The binder covers an exposed strand edge on Activator of HSP90 ATPase from Pseudoduganella, along with the hydrophobic and charged side chains around it. One binder strand pairs with that edge, and a binder helix lies alongside.

Target sequence: MEATATARQTTRPEALRDDELLIVRTFDAPRALVFHIWRQPEHVRQWLAPMDFQCVSLAWDFRPGGAWRACIKSPDSEHWMGGRFIEIEAERHIVFTFRWDPDGSPDTDSPENRITVTFEEEDGRTVQRFHQAPFTTVARRDSHTKGWTSVVERTGVYVERLAREAS

Starting binder sequence: SDPDEVRLRLRLPVDVDDLDLDVDPDDEDDEEVLAAIYAAARDAFVDQVVARLRARGLDARQIVWKRTRRYRDGDRRMISHEADVTARRA

A model of the two together, with the target as the first chain:
Amino acid sequence: MEATATARQTTRPEALRDDELLIVRTFDAPRALVFHIWRQPEHVRQWLAPMDFQCVSLAWDFRPGGAWRACIKSPDSEHWMGGRFIEIEAERHIVFTFRWDPDGSPDTDSPENRITVTFEEEDGRTVQRFHQAPFTTVARRDSHTKGWTSVVERTGVYVERLAREAS
Amino acid sequence: SDPDEVRLRLRLPVDVDDLDLDVDPDDEDDEEVLAAIYAAARDAFVDQVVARLRARGLDARQIVWKRTRRYRDGDRRMISHEADVTARRA
């Protein structure tokens, strides 16, 4: 269809497809400690699941090119996920990929995407930015947003407890 | 749940021309330019949220983005963010 020069010079809202999620959270913990709980698998196992799940299996080769894989489990469900680390800058950022594994699932439409986490220190606290994109649908983005929001809440409970215990 | 926790749904616009950009925002067809505009708009939204909450004696603790809209208001290019915000008394 050609534009017919009747292209109106009118203002209208443009609805953009939301294909990414972003969670910015301040933890009452120093940046080094927040990064440390991402680096060490014994810590990651404590927080890498929504509040109603548990991380029951974890492989976490925390280096550029290293693989990661996790299983989170509730009484009614079990989910496998994984990916690879792309970039790691100590205490500054982590870039890694994410996909749902088809393990135990016939779903082959599990597109891989990218997670970028950054850490900035503000008055002895850590501002963590968690970004993930792209999502193929808003429903998938919203589902991941719900899950990661719960994970971030667990992370906060965990790391803030560690910070209090270290002081 | 935390009894000192305050939860808000905020929707705040920003004018693209007010963003701190390293790129020419008039190149909207360029994917890198568009990504930079959205990234700067997200940063501007965070600054607005923090400032509003601090004026009320609140610390922003978590921002979860829900919706982004891009639209024109006359010749002004606008981005509006809607987010769930969790705050605590400072």
């Amino acid at each position: 269809m050609e534009a017919t020069a009747t292209a109106r010079q009118t203002t209208r809202p443009e609805a953009l497809r939301d294909d990414e999620l972003l969670i910015v959270r301040t933890f009452d913990a120093p940046r080094a400690l927040v990064f440390h709980i991402w680096r060490q698998p014994e810590h990651v196992r404590q927080w890498l699941a929504p509040m109603d799940f548990q991380c029951v299996s974890l492989a976490w080769d925390f280096r550029p090119g290293g693989a990661w894989r996790a299983c989170i489990k509730s009484p009614d469900s079990e989910h496998w996920m994984g990916g690879r680390f792309i970039e790691i800058e100590a205490e500054r950022h982590i870039v890694f990929t994410f996909r749902w594994d088809p393990d135990g699932s016939p779903d082959t439409d599990s597109p891989e995407n990218r997670i970028t986490v950054t850490f900035e220190e503000e008055d002895g606290r850590t501002v963590q930015r968690f970004h993930q994109a792209p999502f193929t649908t808003v429903a998938r983005r919203d589902s991941h947003t719900k899950g990661w929001t719960s994970v971030v809440e667990r992370t906060g409970v965990y790391v803030e407890r560690l910070a209090r215990e270290a002081s | 749940s935390d009894p000192d926790e305050v939860r808000l749904r905020l929707r705040l616009p920003v004018d693209v021309d007010d963003l701190d950009l390293d790129v020419d925002p008039d190149d909207e067809d360029d994917e890198e330019v568009l990504a930079a505009i959205y990234a700067a708009a997200r940063d501007a939204f965070v600054d607005q949220v923090v400032a509003r909450l601090r004026a009320r004696g609140l610390d922003a603790r978590q921002i979860v983005w829900k919706r982004t809209r891009r639209y024109r208001d006359g010749d002004r290019r606008m981005i509006s963010h809607e987010a769930d915000v969790t705050a605590r008394r400072a």

Every structure here is modelled, and every binding outcome is predicted from that model rather than measured. Each variant mutates the template, the best binder so far, and is compared with it.

What does R69Y do on the binder's pairing strand?

Result: Predicted binding is stronger, and this variant becomes the template. Arginine only grazes target E14, whereas tyrosine rests against target P13 and A15. Binder T68 also gains a backbone hydrogen bond with target L16, so the ring may help seat this end of the strand.

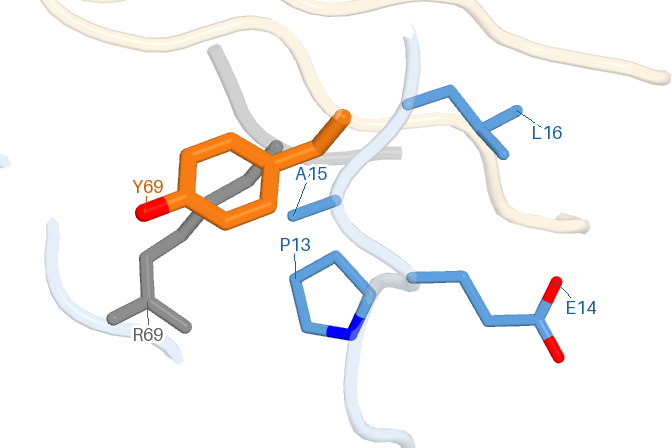
R69Y beside target P13, E14, A15 and L16, with the old side chain gray, the new one orange and target residues blue. These views use one predicted model apiece and draw its polar contacts as dashes; the discussion ignores those that don't recur across predictions.

What about E31L + L34I + Q62N, in the helix and pairing strand?

Result: The variant underperforms badly in silico. Binder Q62 hydrogen-bonds to target R25 in the template, while E31 and L34 have no lasting target contact. Asparagine may be too short, but the variant cannot be placed reliably, leaving the cause open.

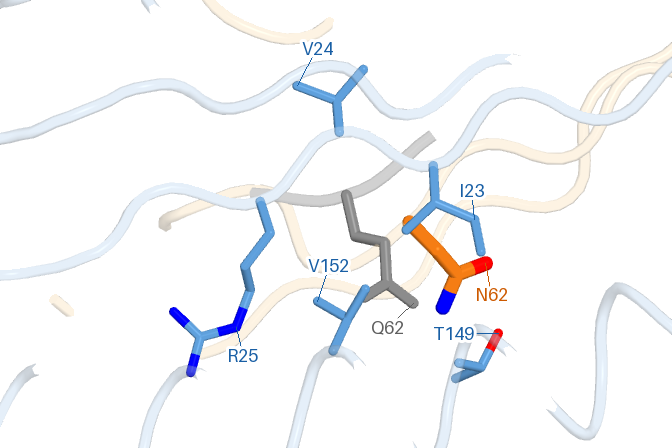
Q62N near target I23, V24 and R25.

How does Q62L + W65L + Y69R, all on the pairing strand, fare?

Result: Predicted binding is much stronger, and all three mutations carry forward. Binder L62 gives up the hydrogen bond but still lies against target R25. L65 keeps tryptophan's backbone pairing with target L22, and the restored R69 now forms a salt bridge with target E14. In the helix, binder R42 reaches target H131 and binder V46 meets target V24. Removing the bulky tryptophan may let the helix settle, though no mutation can be credited alone.

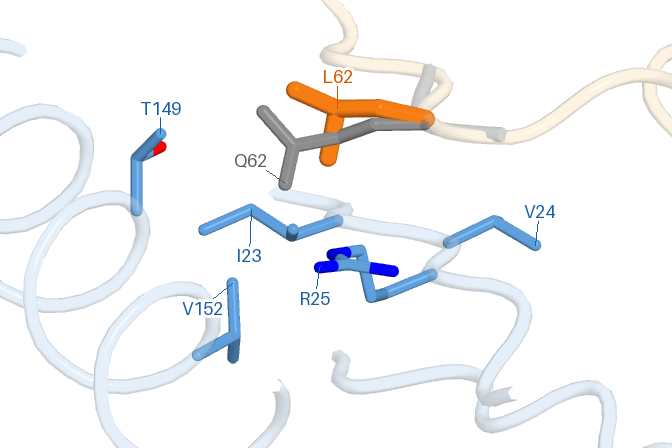
Q62L near target I23, V24 and R25.

Does V16I, in a binder loop, matter?

Result: Predicted binding is essentially unchanged, so the template stays. Neither side chain makes steady contact with the target.

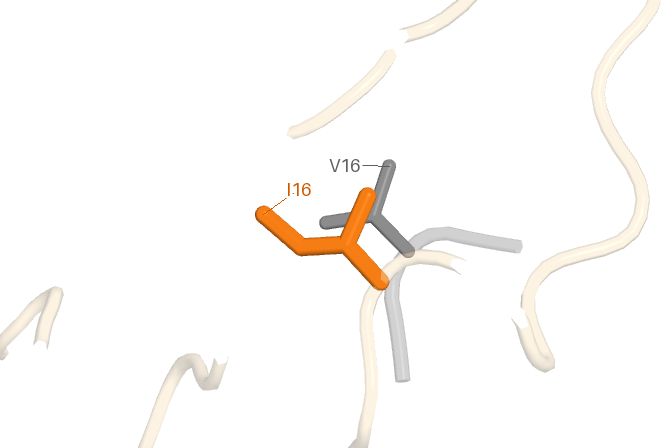
V16I, with no target residue near enough to draw.

What follows from A36E + V50A + H81N + A90R, spread over the helix, another strand and the tail?

Result: The variant outperforms the template in silico and replaces it. None of these positions steadily touches the target, before or after. Elsewhere, binder E31 gains a salt bridge with target R17, binder R42 leans on target L22, and binder R61 trades target D28 and E160 for E153. The benefit seems indirect, and its source is unclear.

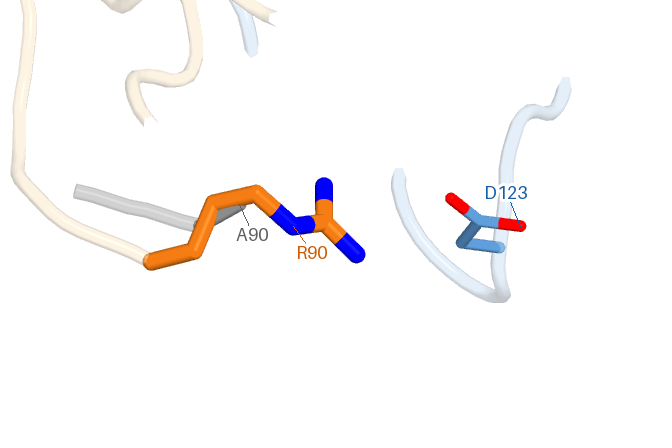
A90R near target D123.

Where does L34Q + K66M + T68S + A87G lead?

Result: These mutations are predicted to diminish binding. On the pairing strand, M66 gains a backbone hydrogen bond to target R141, while S68 keeps its backbone bond with target R17 but loses threonine's packing. Binder positions 34 and 87 remain peripheral. Salt bridges from binder E31 to target R17 and binder D47 to target R129 disappear, which may explain the decline.

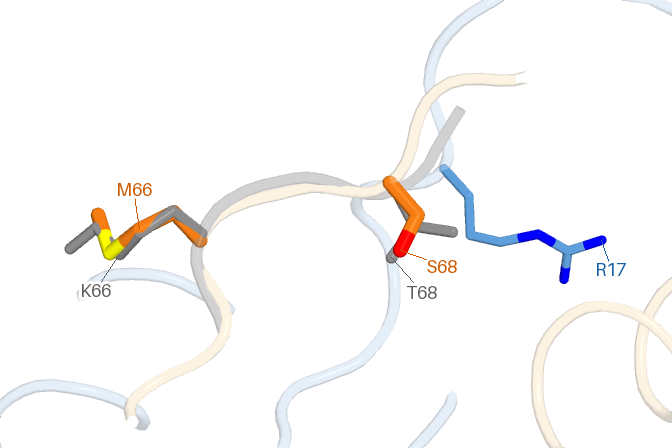
T68S and K66M with target R17.

What happens with E31W + V46D + R69M?

Result: Predicted binding is far weaker, and no dependable complex emerges. The mutations remove the charges that pair with target R17 and E14. They also put aspartate where binder V46 meets target V24, and burying a charge there is probably costly.

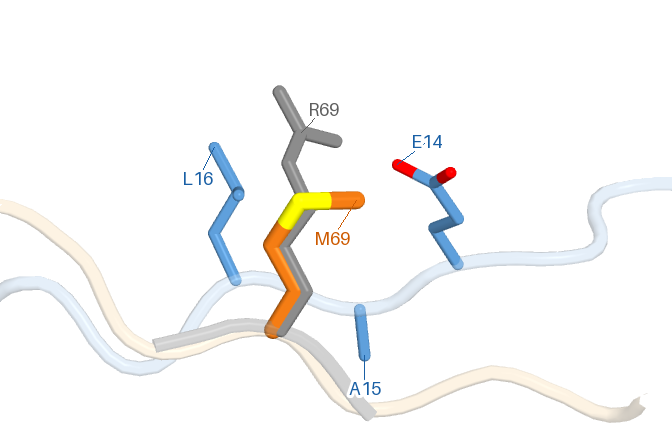
R69M laid onto the template's pose, near target E14, A15 and L16.

And T68S alone?

Result: It performs about the same in silico, and the template keeps threonine. Serine preserves the backbone bond with target R17, so the lost packing appears dispensable. The earlier decline with T68S therefore probably involves its companion mutations.

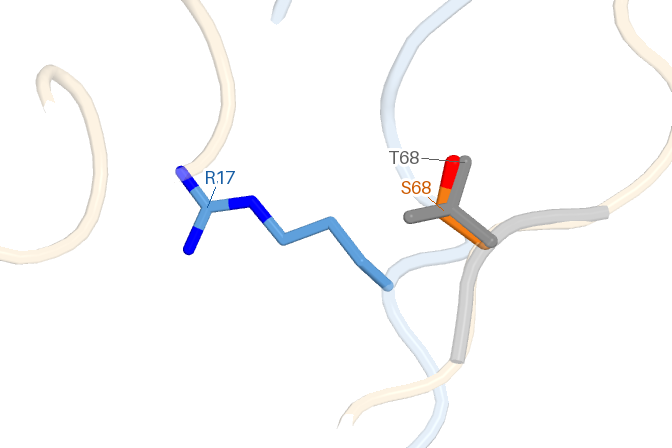
T68S beside target R17.

What is the effect of P25A + E31D + Y38F + R42V, in a loop and the helix?

Result: Predicted binding drops sharply. Binder V42 still touches target L22 but lacks arginine's salt bridge to target E20 and hydrogen bond to target H131. The shorter D31 loses target R17, F38 keeps its contact there, and binder position 25 stays off the interface. Salt bridges to target R129 and E14 also vanish, so several polar losses may add up.

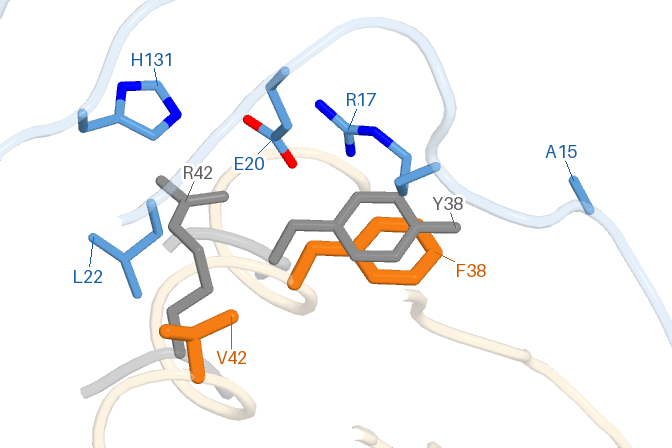
R42V and Y38F among target A15, R17, E20, L22 and H131.

How does E31H + R42Q + T68Y compare?

Result: It underperforms by a wide margin in silico, with no trustworthy binding pose. Histidine and glutamine are unlikely to replace the salt bridges to target R17 and E20, and tyrosine may crowd target R17. Their separate effects are unknown.

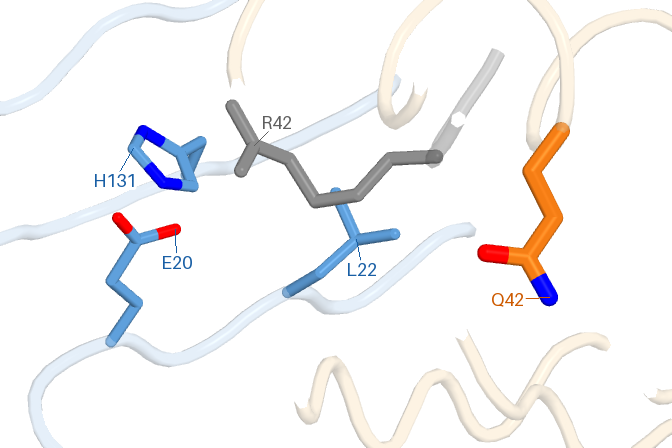
R42Q laid onto the template's pose, near target E20, L22 and H131.

What would you expect from E31W + Y38D + R69N?

Result: The combination is predicted to diminish binding greatly. Binder Y38 lies against target R17, whereas D38 sits near target E20, which likely repels it. W31 and N69 lose the salt bridges to target R17 and E14, and binder T68 also lets go of target R17.

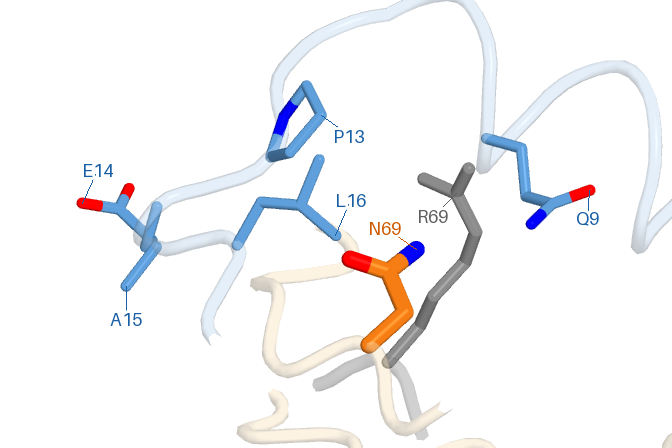
R69N near target P13, E14, A15 and L16.

What does R54Q + V64M + R69T bring?

Result: Much weaker binding is predicted. Binder Q54 loses the salt bridge to target E122, M64 meets target T149, and T69 contacts target P13 in place of E14 and L16. The binder shifts and loses its backbone bonds with target T26, suggesting that one end of the strand pairing loosens.

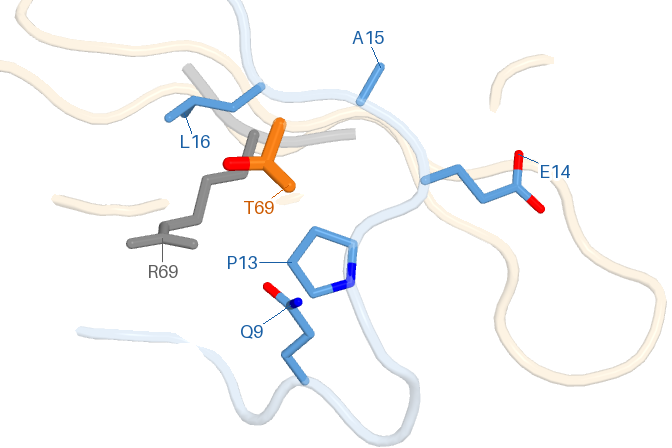
R69T near target P13, E14, A15 and L16.

How about P3E + L65I + T68S?

Result: This variant underperforms in silico. Binder I65 and S68 retain their backbone pairing, and position 3 stays off the interface. However, binder R42 and V46 lose packing against target H131 and R129, respectively. Since T68S alone is neutral, isoleucine's branch near the backbone may be disturbing the helix's fit.

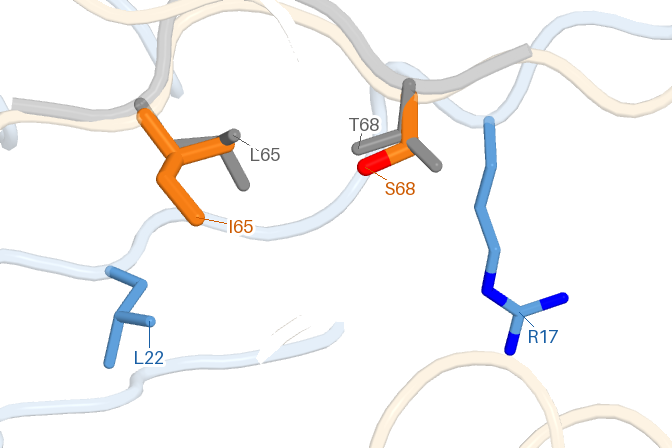
T68S and L65I with target R17 and L22.

What comes of V46F + L62Q + L65I?

Result: Predicted binding falls steeply. Binder F46 adds contact with target L22, Q62 regains its hydrogen bond to target R25, and I65 stays paired. Yet binder R42 loses target H131, and binder D47 loses target R129. The larger ring may push the helix outward, although its effect is not isolated.

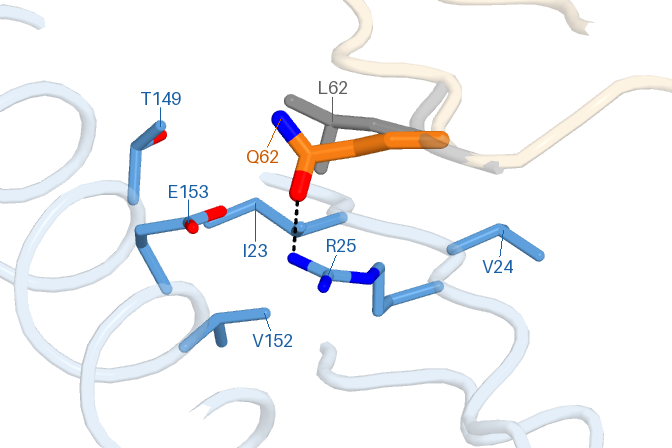
L62Q near target I23, R25 and E153.

What does R42M do by itself?

Result: It underperforms severely in silico, and the binder cannot be positioned with confidence. Methionine is long and could plausibly cover target L22, but it cannot reproduce arginine's bonds to target E20 and H131. This points to the charged, hydrogen-bonding tip as the important feature.

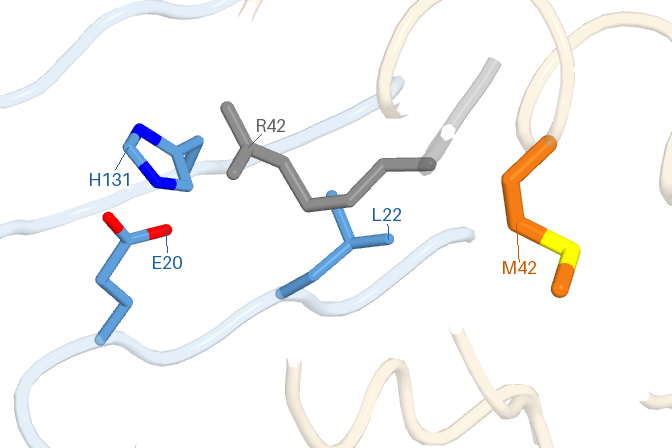
R42M laid onto the template's pose, near target E20, L22 and H131.

The best design overall carries A36E + V50A + Q62L + W65L + H81N + A90R, with position 69 back at arginine. Its predicted binding is far stronger than the starting binder's, and its interface is modelled with confidence.

Final binder sequence: SDPDEVRLRLRLPVDVDDLDLDVDPDDEDDEEVLAEIYAAARDAFVDQVAARLRARGLDARLIVLKRTRRYRDGDRRMISNEADVTARRR

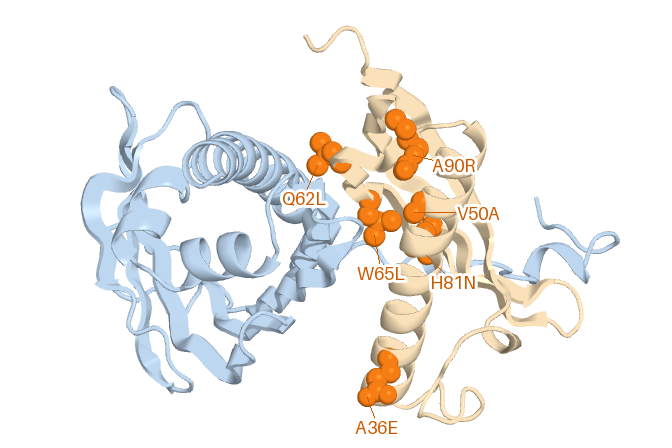
The final complex, with the target pale blue, the binder pale orange and side chains that differ from the start as orange spheres.

What, then, does this target want? The predictions favor a binder strand, spanning positions 60 to 70, whose backbone bonds to target T26, V24, L22, R17 and A15. They favor leucines at binder positions 62 and 65, though these arrive together, and accept threonine or serine at 68. At 69, tyrosine outperforms arginine in the starting context, while arginine pairs with target E14 in the best design.

On the binder helix, the clearest preference is arginine at 42, reaching target E20, L22 and H131. Combined mutations give less direct support for a compact hydrophobic V46 and for binder E31, D47 and R54 opposite target R17, R129 and E122. The predictions argue against removing the charge at binder position 42 and, more tentatively, against aspartate at 38 or 46, isoleucine at 65, and extra packing gained at the cost of these salt bridges.